# Nanobody substitutions against a STAS/SEC14 domain-containing protein

The target is a STAS/SEC14 domain-containing protein from Bacteroidota.

Target sequence: MVKAFYKDEYATIELDESIPCIKLTLNGVPRYSEHYNFVQMKRLELMRQEIRNYPKLHMLTDSRTAGPVLDEDVAYFRGHVMPEMEKAGVRYLAIVMPSSKFTQLTIREMIDEATIMKVQFFDSIRDARHWLRKMTLL

Starting nanobody: QLQLVESGGGLVQAGGSLRLSCTASGSTHSMGWFRQGPGKEREFVAYIFRSFGTTYYADSVKGRFTISRDNAKNTLYLQMNSLKSEDTAVYYCAAIVRGYGAIVVWGKGTRVTVSS

The predicted pose of the binder on its target:
């Protein structure tokens, strides 16, 4: 039985060895920006621990049930989380989008176009997983 | 609780212009316009990100509509030019606000009718 590395009412962080990727599943919104920051740093913690065990290790964010992102959390992700992902060795990030257009737009704003990472958006978890498996085989 | 009040809707001839306003009762984060035409589902129109001023438009309105905001007045605008009968809808203002995390608040809407 695989247990989550971290889980609360907002976020679940787990290793999916079958791809492999660090999977973040989001539900609703964080309580505060400090909660958002904590979750992002916890995902990076697992990435840093596990990168040694896999020649290629990706990230997947399942945002299908996520709420919108505040301006300051967008700024934190762009200015801190993405650079730290790059330093940790992340090259491929798949994001599964929620149906709410308003929430989708806030998520798109988090992605700095200048990143060296390849970031791709998907409507389904299956397509996101398929894409990441392809990146592992390359 | 934050309230959004739209105004500026009305009847206008095709090819005409109309300016919608949405006044928030307090500070907001990103804001946008949505619309619901007769017998249709609510659809995205335009969005403006507070911090960067980045704007997004639905393909159907690009080049004809302009979204803007006045943060000092807590007011969002939609300038609608070259109006078409297809633009007939109830237009809704939406805003992201801080509550327990981010929440979306919706206005009650303002009706726009474009006559041929």
């Amino acid at each position: 039985m695989v247990k989550a590395f971290y889980k609360d009412e907002y976020a679940t962080i787990e290793l999916d060895e079958s791809i492999p990727c660090i999977k973040l599943t989001l539900n609703g919104v964080p309580r505060y920006s400090e909660h958002y920051n904590f979750v992002q740093m916890k995902r990076l913690e697992l990435m840093r621990q596990e990168i040694r065990n896999y020649p290629k290790l990706h990230m997947l964010t399942d945002s299908r049930t996520a709420g919108p992102v505040l301006d300051e959390d967008v700024a934190y992700f762009r200015g801190h989380v993405m650079p730290e992902m790059e330093k940790a060795g992340v090259r491929y990030l798949a994001i599964v989008m929620p149906s709410s257009k308003f929430t989708q737009l806030t998520i798109r704003e988090m992605i700095d176009e200048a990143t060296i990472m390849k970031v791709q958006f998907f409507d389904s978890i299956r397509d996101a997983r398929h894409w990441l498996r392809k990146m592992t085989l390359l | 609780q934050l309230q959004l009040v739209e105004s500026g809707g009305g009847l206008v001839q095709a090819g005409g212009s109309l300016r919608l306003s949405c006044t928030a009762s307090g500070s907001t984060h990103s804001m946008g316009w949505f619309r619901q035409g007769p017998g249709k589902e609510r659809e995205f129109v335009a969005y403006i990100f507070r911090s960067f001023g980045t704007t997004y438009y639905a393909d159907s309105v690009k080049g004809r509509f302009t979204i803007s905001r006045d943060n000092a007045k807590n007011t969002l605008y939609l300038q609608m030019n070259s109006l078409k009968s297809e633009d007939t809808a109830v237009y809704y203002c939406a805003a992201i606000v801080r509550g327990y995390g981010a929440i979306v608040v919706w206005g009650k809407g303002t009706r726009v009718t474009v006559s041929s």

Every structure and binding outcome here is a computed prediction, and none is measured by experiment.

## Step 1. Phenylalanine 52 to arginine

With the starting design as our reference, what happens if we change the binder's phenylalanine 52 to arginine?

Prediction: The variant ranks higher. Phe52 rests against the target's Arg78. Arginine keeps that contact and adds a salt bridge to the target's Glu109. It also brings its positive charge close to that of Arg78, but the new pairing appears to outweigh the repulsion. Arg52 joins the reference.

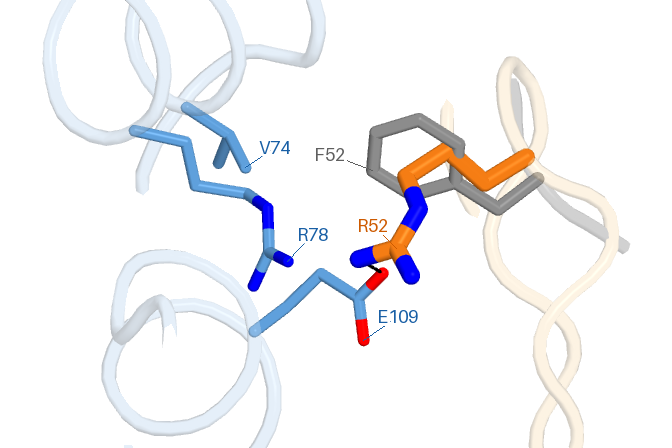
Phenylalanine 52 to arginine, with the old side chain gray, the new one orange, and the target's Val74, Arg78 and Glu109 blue. Only one of the repeated predictions is pictured each time, with dashes for its possible hydrogen bonds; some don't hold up in repeat predictions, and the text doesn't count them.

## Step 2. Histidine 29 to serine

Does it matter if we shorten the binder's histidine 29 to serine?

Prediction: The ranking is about the same. His29 lies against Leu70 and Asp71 of the target and hydrogen-bonds to the Asp71 backbone. Serine preserves that bond and adds one to the Asp71 side chain, but no longer touches Leu70. Gain and loss may cancel, and the reference keeps His29.

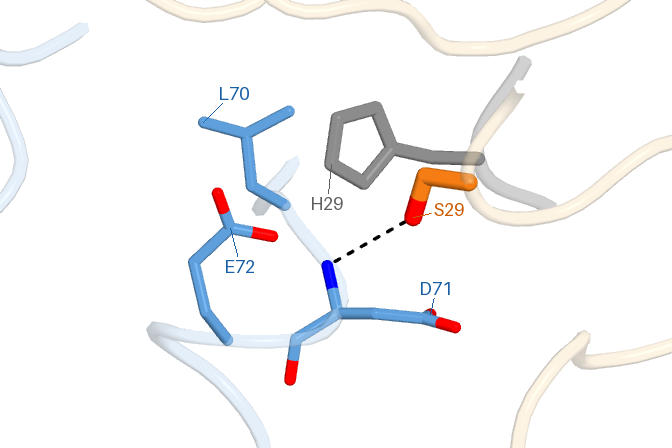
Histidine 29 to serine, beside the target's Leu70, Asp71 and Glu72.

## Step 3. Isoleucine 96 to valine

What does a single carbon do, when we trim the binder's isoleucine 96 to valine?

Prediction: This design ranks roughly level with the reference. Both side chains are branched and hydrophobic, and both touch the target's Pro68 and Phe102, so the extra carbon seems to matter little here. Ile96 stays.

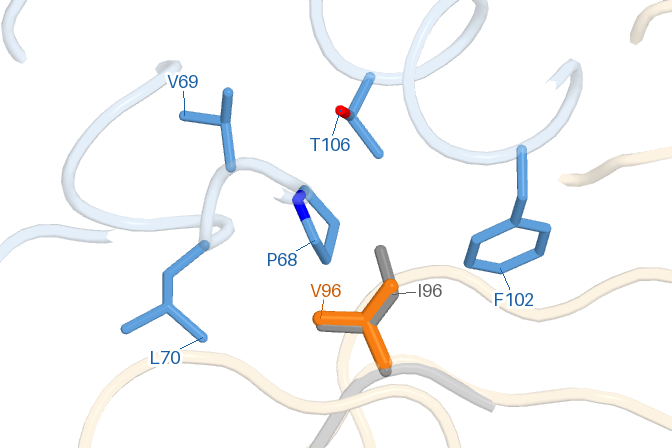
Isoleucine 96 to valine, with the target's Pro68, Val69, Leu70, Phe102 and Thr106.

## Step 4. Tyrosine 47 to tryptophan

How does the design fare with a larger aromatic group, changing the binder's tyrosine 47 to tryptophan?

Prediction: It ranks far higher and becomes the reference. Either residue meets the target's Phe102 and Leu105, but the surroundings change. The binder's Phe34 now reaches target Lys101, and its Phe49 leaves target Asp71 and Val74 for Leu105 and Thr106. Binder Ser30 loses its hydrogen bond to Asp71. A reasonable inference is that the broader indole ring seats this aromatic face of the nanobody more snugly against the target helix.

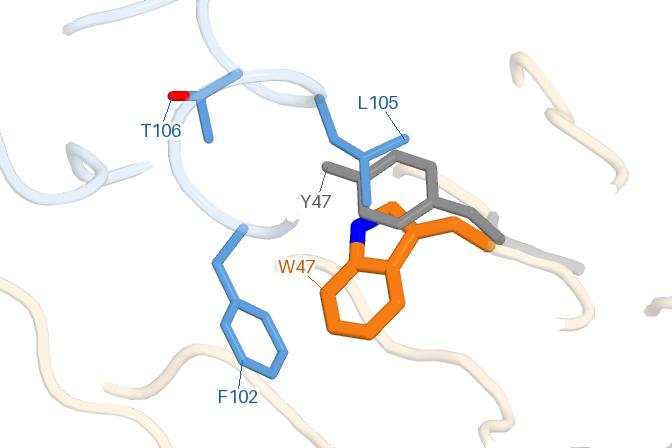
Tyrosine 47 to tryptophan, near the target's Phe102, Leu105 and Thr106.

## Step 5. Arginine 52 to tryptophan

What does the same ring do elsewhere, if we turn the binder's arginine 52 to tryptophan?

Prediction: The substitution ranks lower. Tryptophan lies against the target's Ala75 and Arg78 and removes the meeting of like charges, while the backbone of binder Arg50 gains a hydrogen bond to target Asp71. But the salt bridge to target Glu109 is gone, and the added contacts apparently cannot replace it. We keep Arg52.

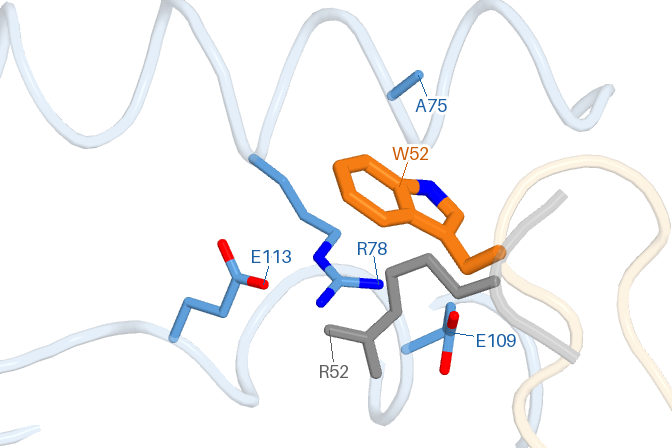
Arginine 52 to tryptophan, with the target's Ala75, Arg78, Glu109 and Glu113.

## Step 6. Tyrosine 56 to histidine

What would you expect from exchanging polar rings, taking the binder's tyrosine 56 to histidine?

Prediction: Histidine ranks lower. Tyr56 touches the target's Leu105 and Arg108 and hydrogen-bonds to its Glu109, whereas histidine retains only Leu105. The smaller ring probably lacks the reach to cover this stretch of helix and still meet the carboxylate. Tyr56 remains.

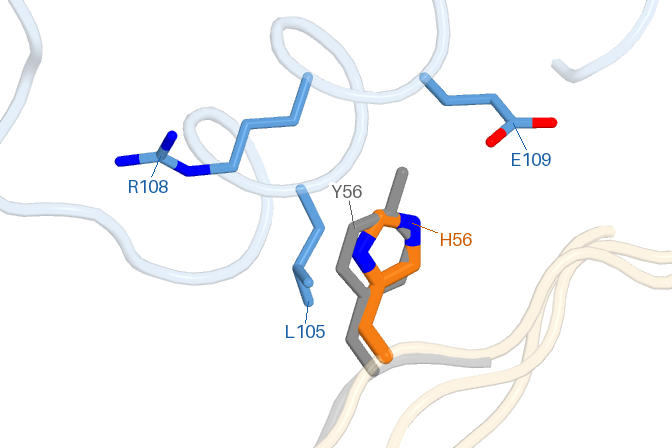
Tyrosine 56 to histidine, alongside the target's Leu105, Arg108 and Glu109.

## Step 7. Phenylalanine 49 to lysine

How does another positive charge fare, with the binder's phenylalanine 49 changed to lysine?

Prediction: The design ranks far lower, so Phe49 stays. In the reference, its ring lies across the target's Leu105, Thr106 and Glu109. The lysine variant cannot be placed reliably on the target, leaving no new contacts to interpret. Lysine could in principle pair with Glu109, but losing the ring and putting a charge into a packed surface probably costs more.

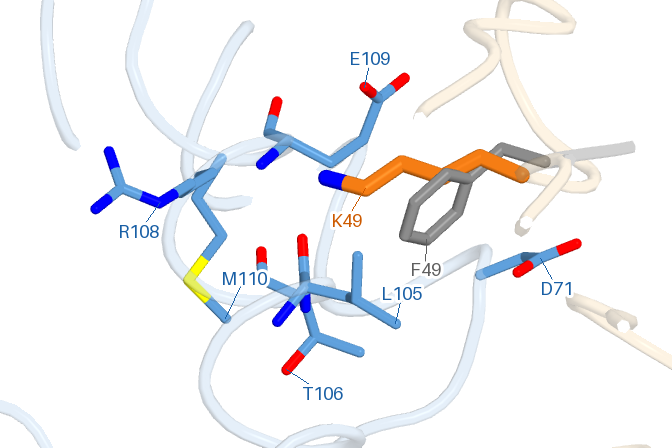
Phenylalanine 49 to lysine, with the variant overlaid on the reference pose among the target's Asp71, Leu105, Thr106, Arg108, Glu109 and Met110.

## Step 8. Arginine 52 to glutamate

What if we reverse a charge, switching the binder's arginine 52 to glutamate?

Prediction: The reversal ranks far lower, and no dependable arrangement of the complex emerges. Arg52 pairs with the target's Glu109 while sitting beside its Arg78. Glutamate might attract Arg78, but it would repel Glu109. Together with the phenylalanine and tryptophan results, this suggests that Glu109 is the partner that matters. Arg52 is retained.

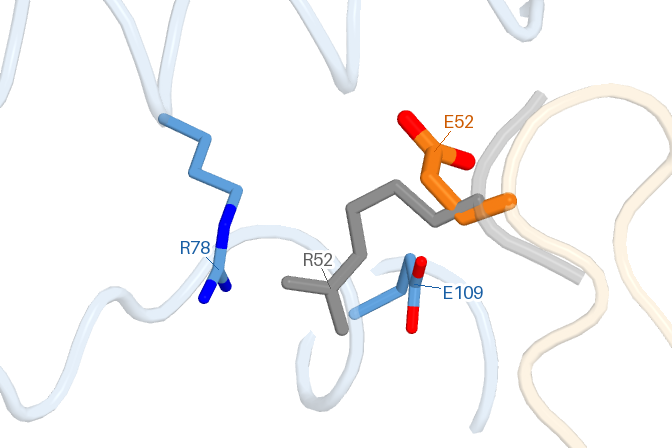
Arginine 52 to glutamate, with the target's Arg78 and Glu109.

## Step 9. Histidine 29 to tyrosine

Where does the design land if we enlarge the binder's histidine 29 to tyrosine?

Prediction: It ranks lower. Tyrosine still touches the target's Leu70 and Asp71, but trades the hydrogen bond to the Asp71 backbone for one to target Glu72. The backbone bond may be the more useful anchor, since a glutamate side chain is freer to move. The reference is unchanged.

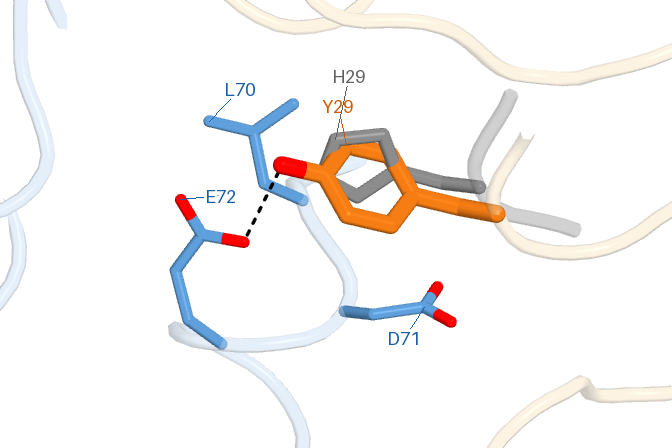
Histidine 29 to tyrosine, near the target's Leu70, Asp71 and Glu72.

## Step 10. Histidine 29 to serine

Now that the binder carries Trp47, what do you expect from histidine 29 to serine?

Prediction: This time serine ranks higher, and it enters the reference. It keeps histidine's contacts with the target's Leu70 and Asp71, including the backbone hydrogen bond, and adds a bond to the Asp71 side chain. The backbones of binder Arg50 and Ser51 also bond to Asp71. Binder Ile96 picks up contact with target Phe102, while binder Ala102 leaves target Pro68.

In step 2, serine gives up Leu70, and here it does not. The backgrounds differ only at position 47, so Trp47 plausibly seats the binder in a way that suits the small side chain. A substitution's value can depend on the rest of the design.

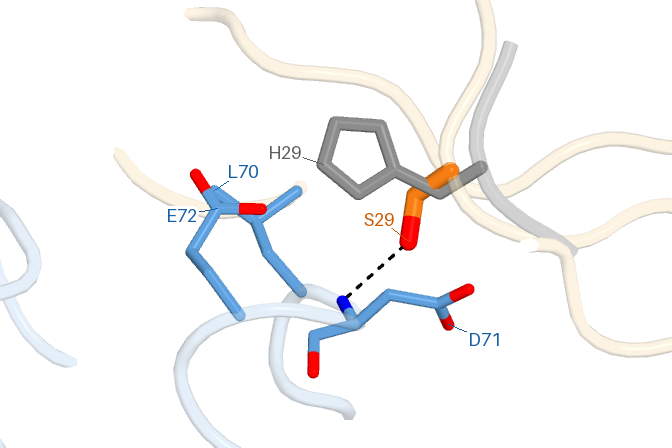
Histidine 29 to serine, with the target's Leu70, Asp71 and Glu72.

## Step 11. Tyrosine 56 to proline

What follows from changing the binder's tyrosine 56 to proline?

Prediction: Proline ranks lower. It touches the target's Leu105 but loses tyrosine's contact with Arg108 and its hydrogen bonds to the side chain and backbone of Glu109. Farther away, binder Ser29 loses its bond to the side chain of target Asp71, and binder Ala102 trades target Val69 for Pro68. As with histidine, short reach is a likely cause, and proline may also constrain the backbone. We keep Tyr56.

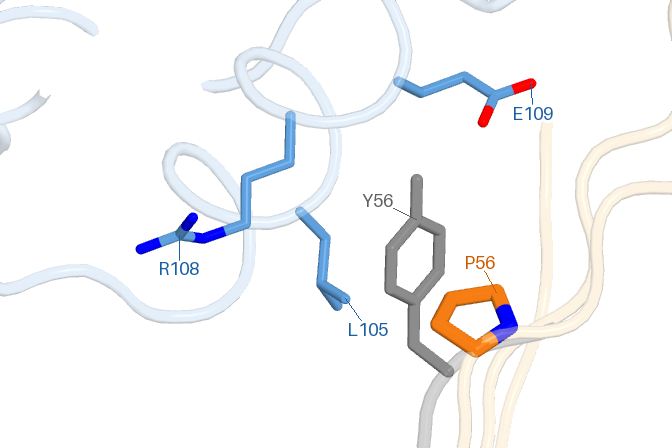
Tyrosine 56 to proline, beside the target's Leu105, Arg108 and Glu109.

## Step 12. Serine 30 to tyrosine

What does added surface do when we take the binder's serine 30 to tyrosine?

Prediction: The variant ranks far lower and has no trustworthy placement on the target. Ser30 only grazes the target's Asp71, so its contacts do not explain so large a drop. Perhaps a bulky ring crowds the region where neighbouring binder residues bond to Asp71. Ser30 stays.

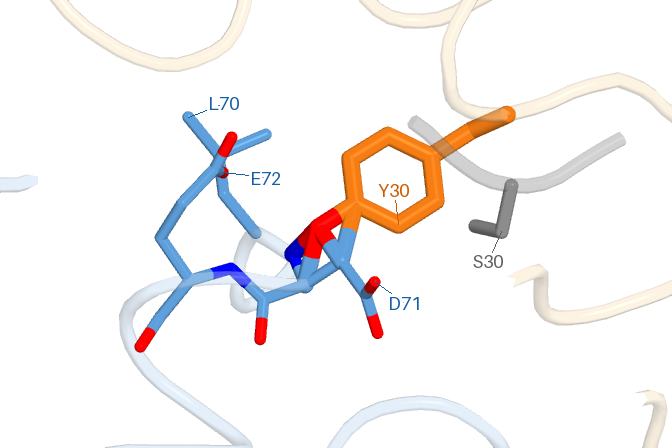
Serine 30 to tyrosine, near the target's Leu70, Asp71 and Glu72.

## Step 13. Phenylalanine 49 to serine

How does a small polar group compare with a ring, changing the binder's phenylalanine 49 to serine?

Prediction: Serine ranks lower. It still touches the target's Glu109 and now hydrogen-bonds to it, but loses Leu105 and Thr106. Binder Trp47 extends its contacts to Thr106 and Glu109, perhaps compensating in part. Meanwhile binder Phe34 leaves target Lys101, and hydrogen bonds from binder Ser29 and Arg50 to target Asp71 are lost. Both serine and lysine suggest that this position needs hydrophobic bulk, and Phe49 remains.

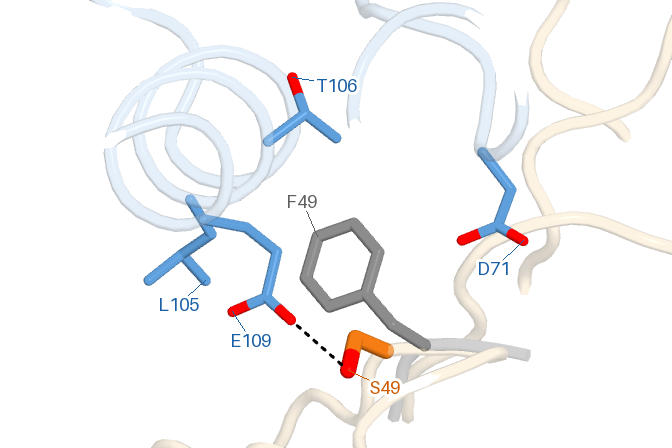
Phenylalanine 49 to serine, with the target's Asp71, Leu105, Thr106 and Glu109.

## Step 14. Serine 30 to asparagine

What about a modest, polar change, the binder's serine 30 to asparagine?

Prediction: This too ranks far lower. Serine's light touch on the target's Asp71 gives way to a complex too uncertain to read. Since asparagine and tyrosine differ in chemistry but are both larger than serine, tight space or a role in shaping the binder's loop is plausible. The reference keeps Ser30.

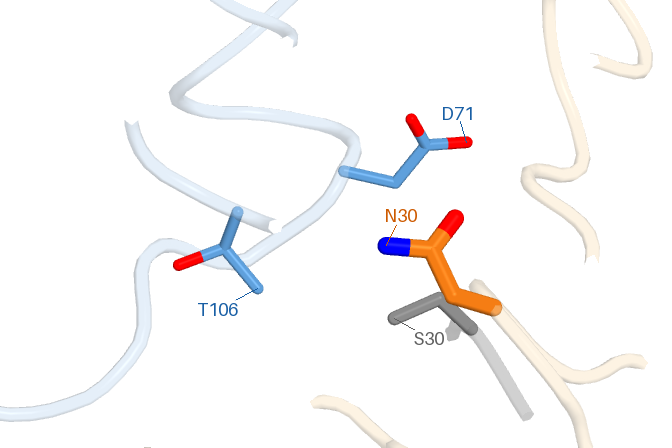
Serine 30 to asparagine, with the target's Asp71 and Thr106.

## Step 15. Valine 104 to leucine

Does the ranking move if we lengthen the binder's valine 104 to leucine?

Prediction: Leucine ranks far lower. Both residues touch the target's Phe102, so the local contact does not explain it. Elsewhere, binder Ser29 loses target Leu70 and its bond to the Asp71 backbone, while binder Ser30 takes up hydrogen bonds to Asp71. Binder Phe34 leaves target Lys101, and binder Phe44 reaches Phe102. The longer side chain may nudge the whole interface into a poorer fit. Val104 stays.

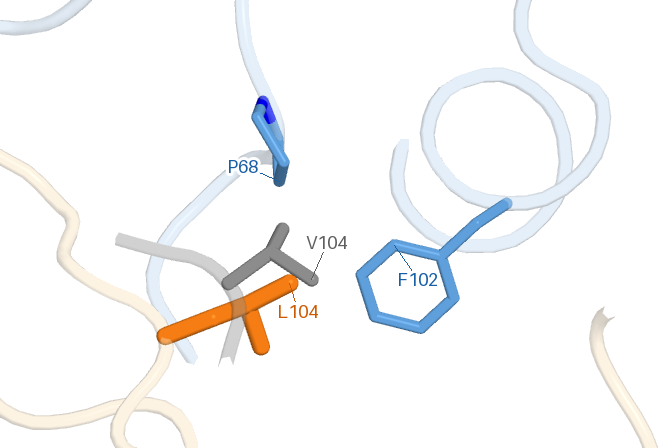
Valine 104 to leucine, beside the target's Pro68 and Phe102.

## Step 16. Valine 104 to aspartate

What if size stays similar but chemistry changes, taking the binder's valine 104 to aspartate?

Prediction: The design ranks far lower. Valine rests on the target's Phe102, whereas aspartate finds no consistent partner and the binder sits differently on the target. Burying a carboxylate against a hydrophobic ring is costly, which may drive the rearrangement. Val104 is retained.

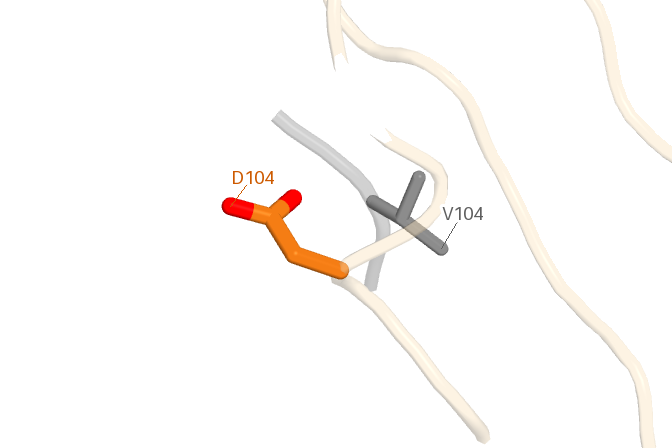
Valine 104 to aspartate, with the old binder overlaid on the new pose and no target residue near enough to draw.

## What does this target want from a binder?

The best design is the reference from step 10. It carries phenylalanine 52 to arginine, tyrosine 47 to tryptophan and histidine 29 to serine, and ranks far higher than the start.

Final nanobody: QLQLVESGGGLVQAGGSLRLSCTASGSTSSMGWFRQGPGKEREFVAWIFRSRGTTYYADSVKGRFTISRDNAKNTLYLQMNSLKSEDTAVYYCAAIVRGYGAIVVWGKGTRVTVSS

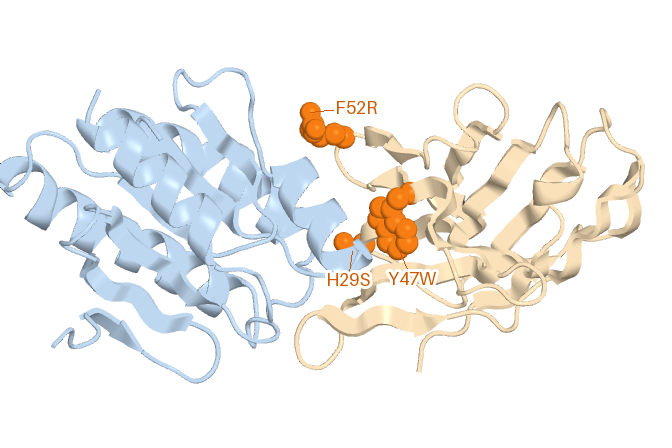
The final complex, with the target pale blue, the binder pale orange, and side chains that differ from the start as orange spheres.

The predictions favor a hydrophobic, largely aromatic face against the target helix bearing Lys101, Phe102, Leu105 and Thr106. The binder supplies it through Trp47 and Phe49, alongside Phe34, Phe44 and Trp106. Compact valine is preferred at binder position 104, while isoleucine and valine rank alike at 96 in the background tested.

Around that face, the predictions favor partners for the target's acidic residues. Glu109 takes a salt bridge from binder Arg52 and hydrogen bonds from Thr54 and the long, aromatic Tyr56. Target Asp71 takes hydrogen bonds from the binder's small Ser29 and the backbones of Arg50 and Ser51. Target Glu72 pairs with binder Arg98, though no step varies that residue.

On the binder, the predictions disfavor lysine or serine at 49, an aromatic or acidic residue at 52, shorter side chains at 56 and tyrosine at 29. They also warn against enlarging Ser30 or giving Val104 more length or a negative charge: even a residue with little target contact can matter greatly to predicted binding.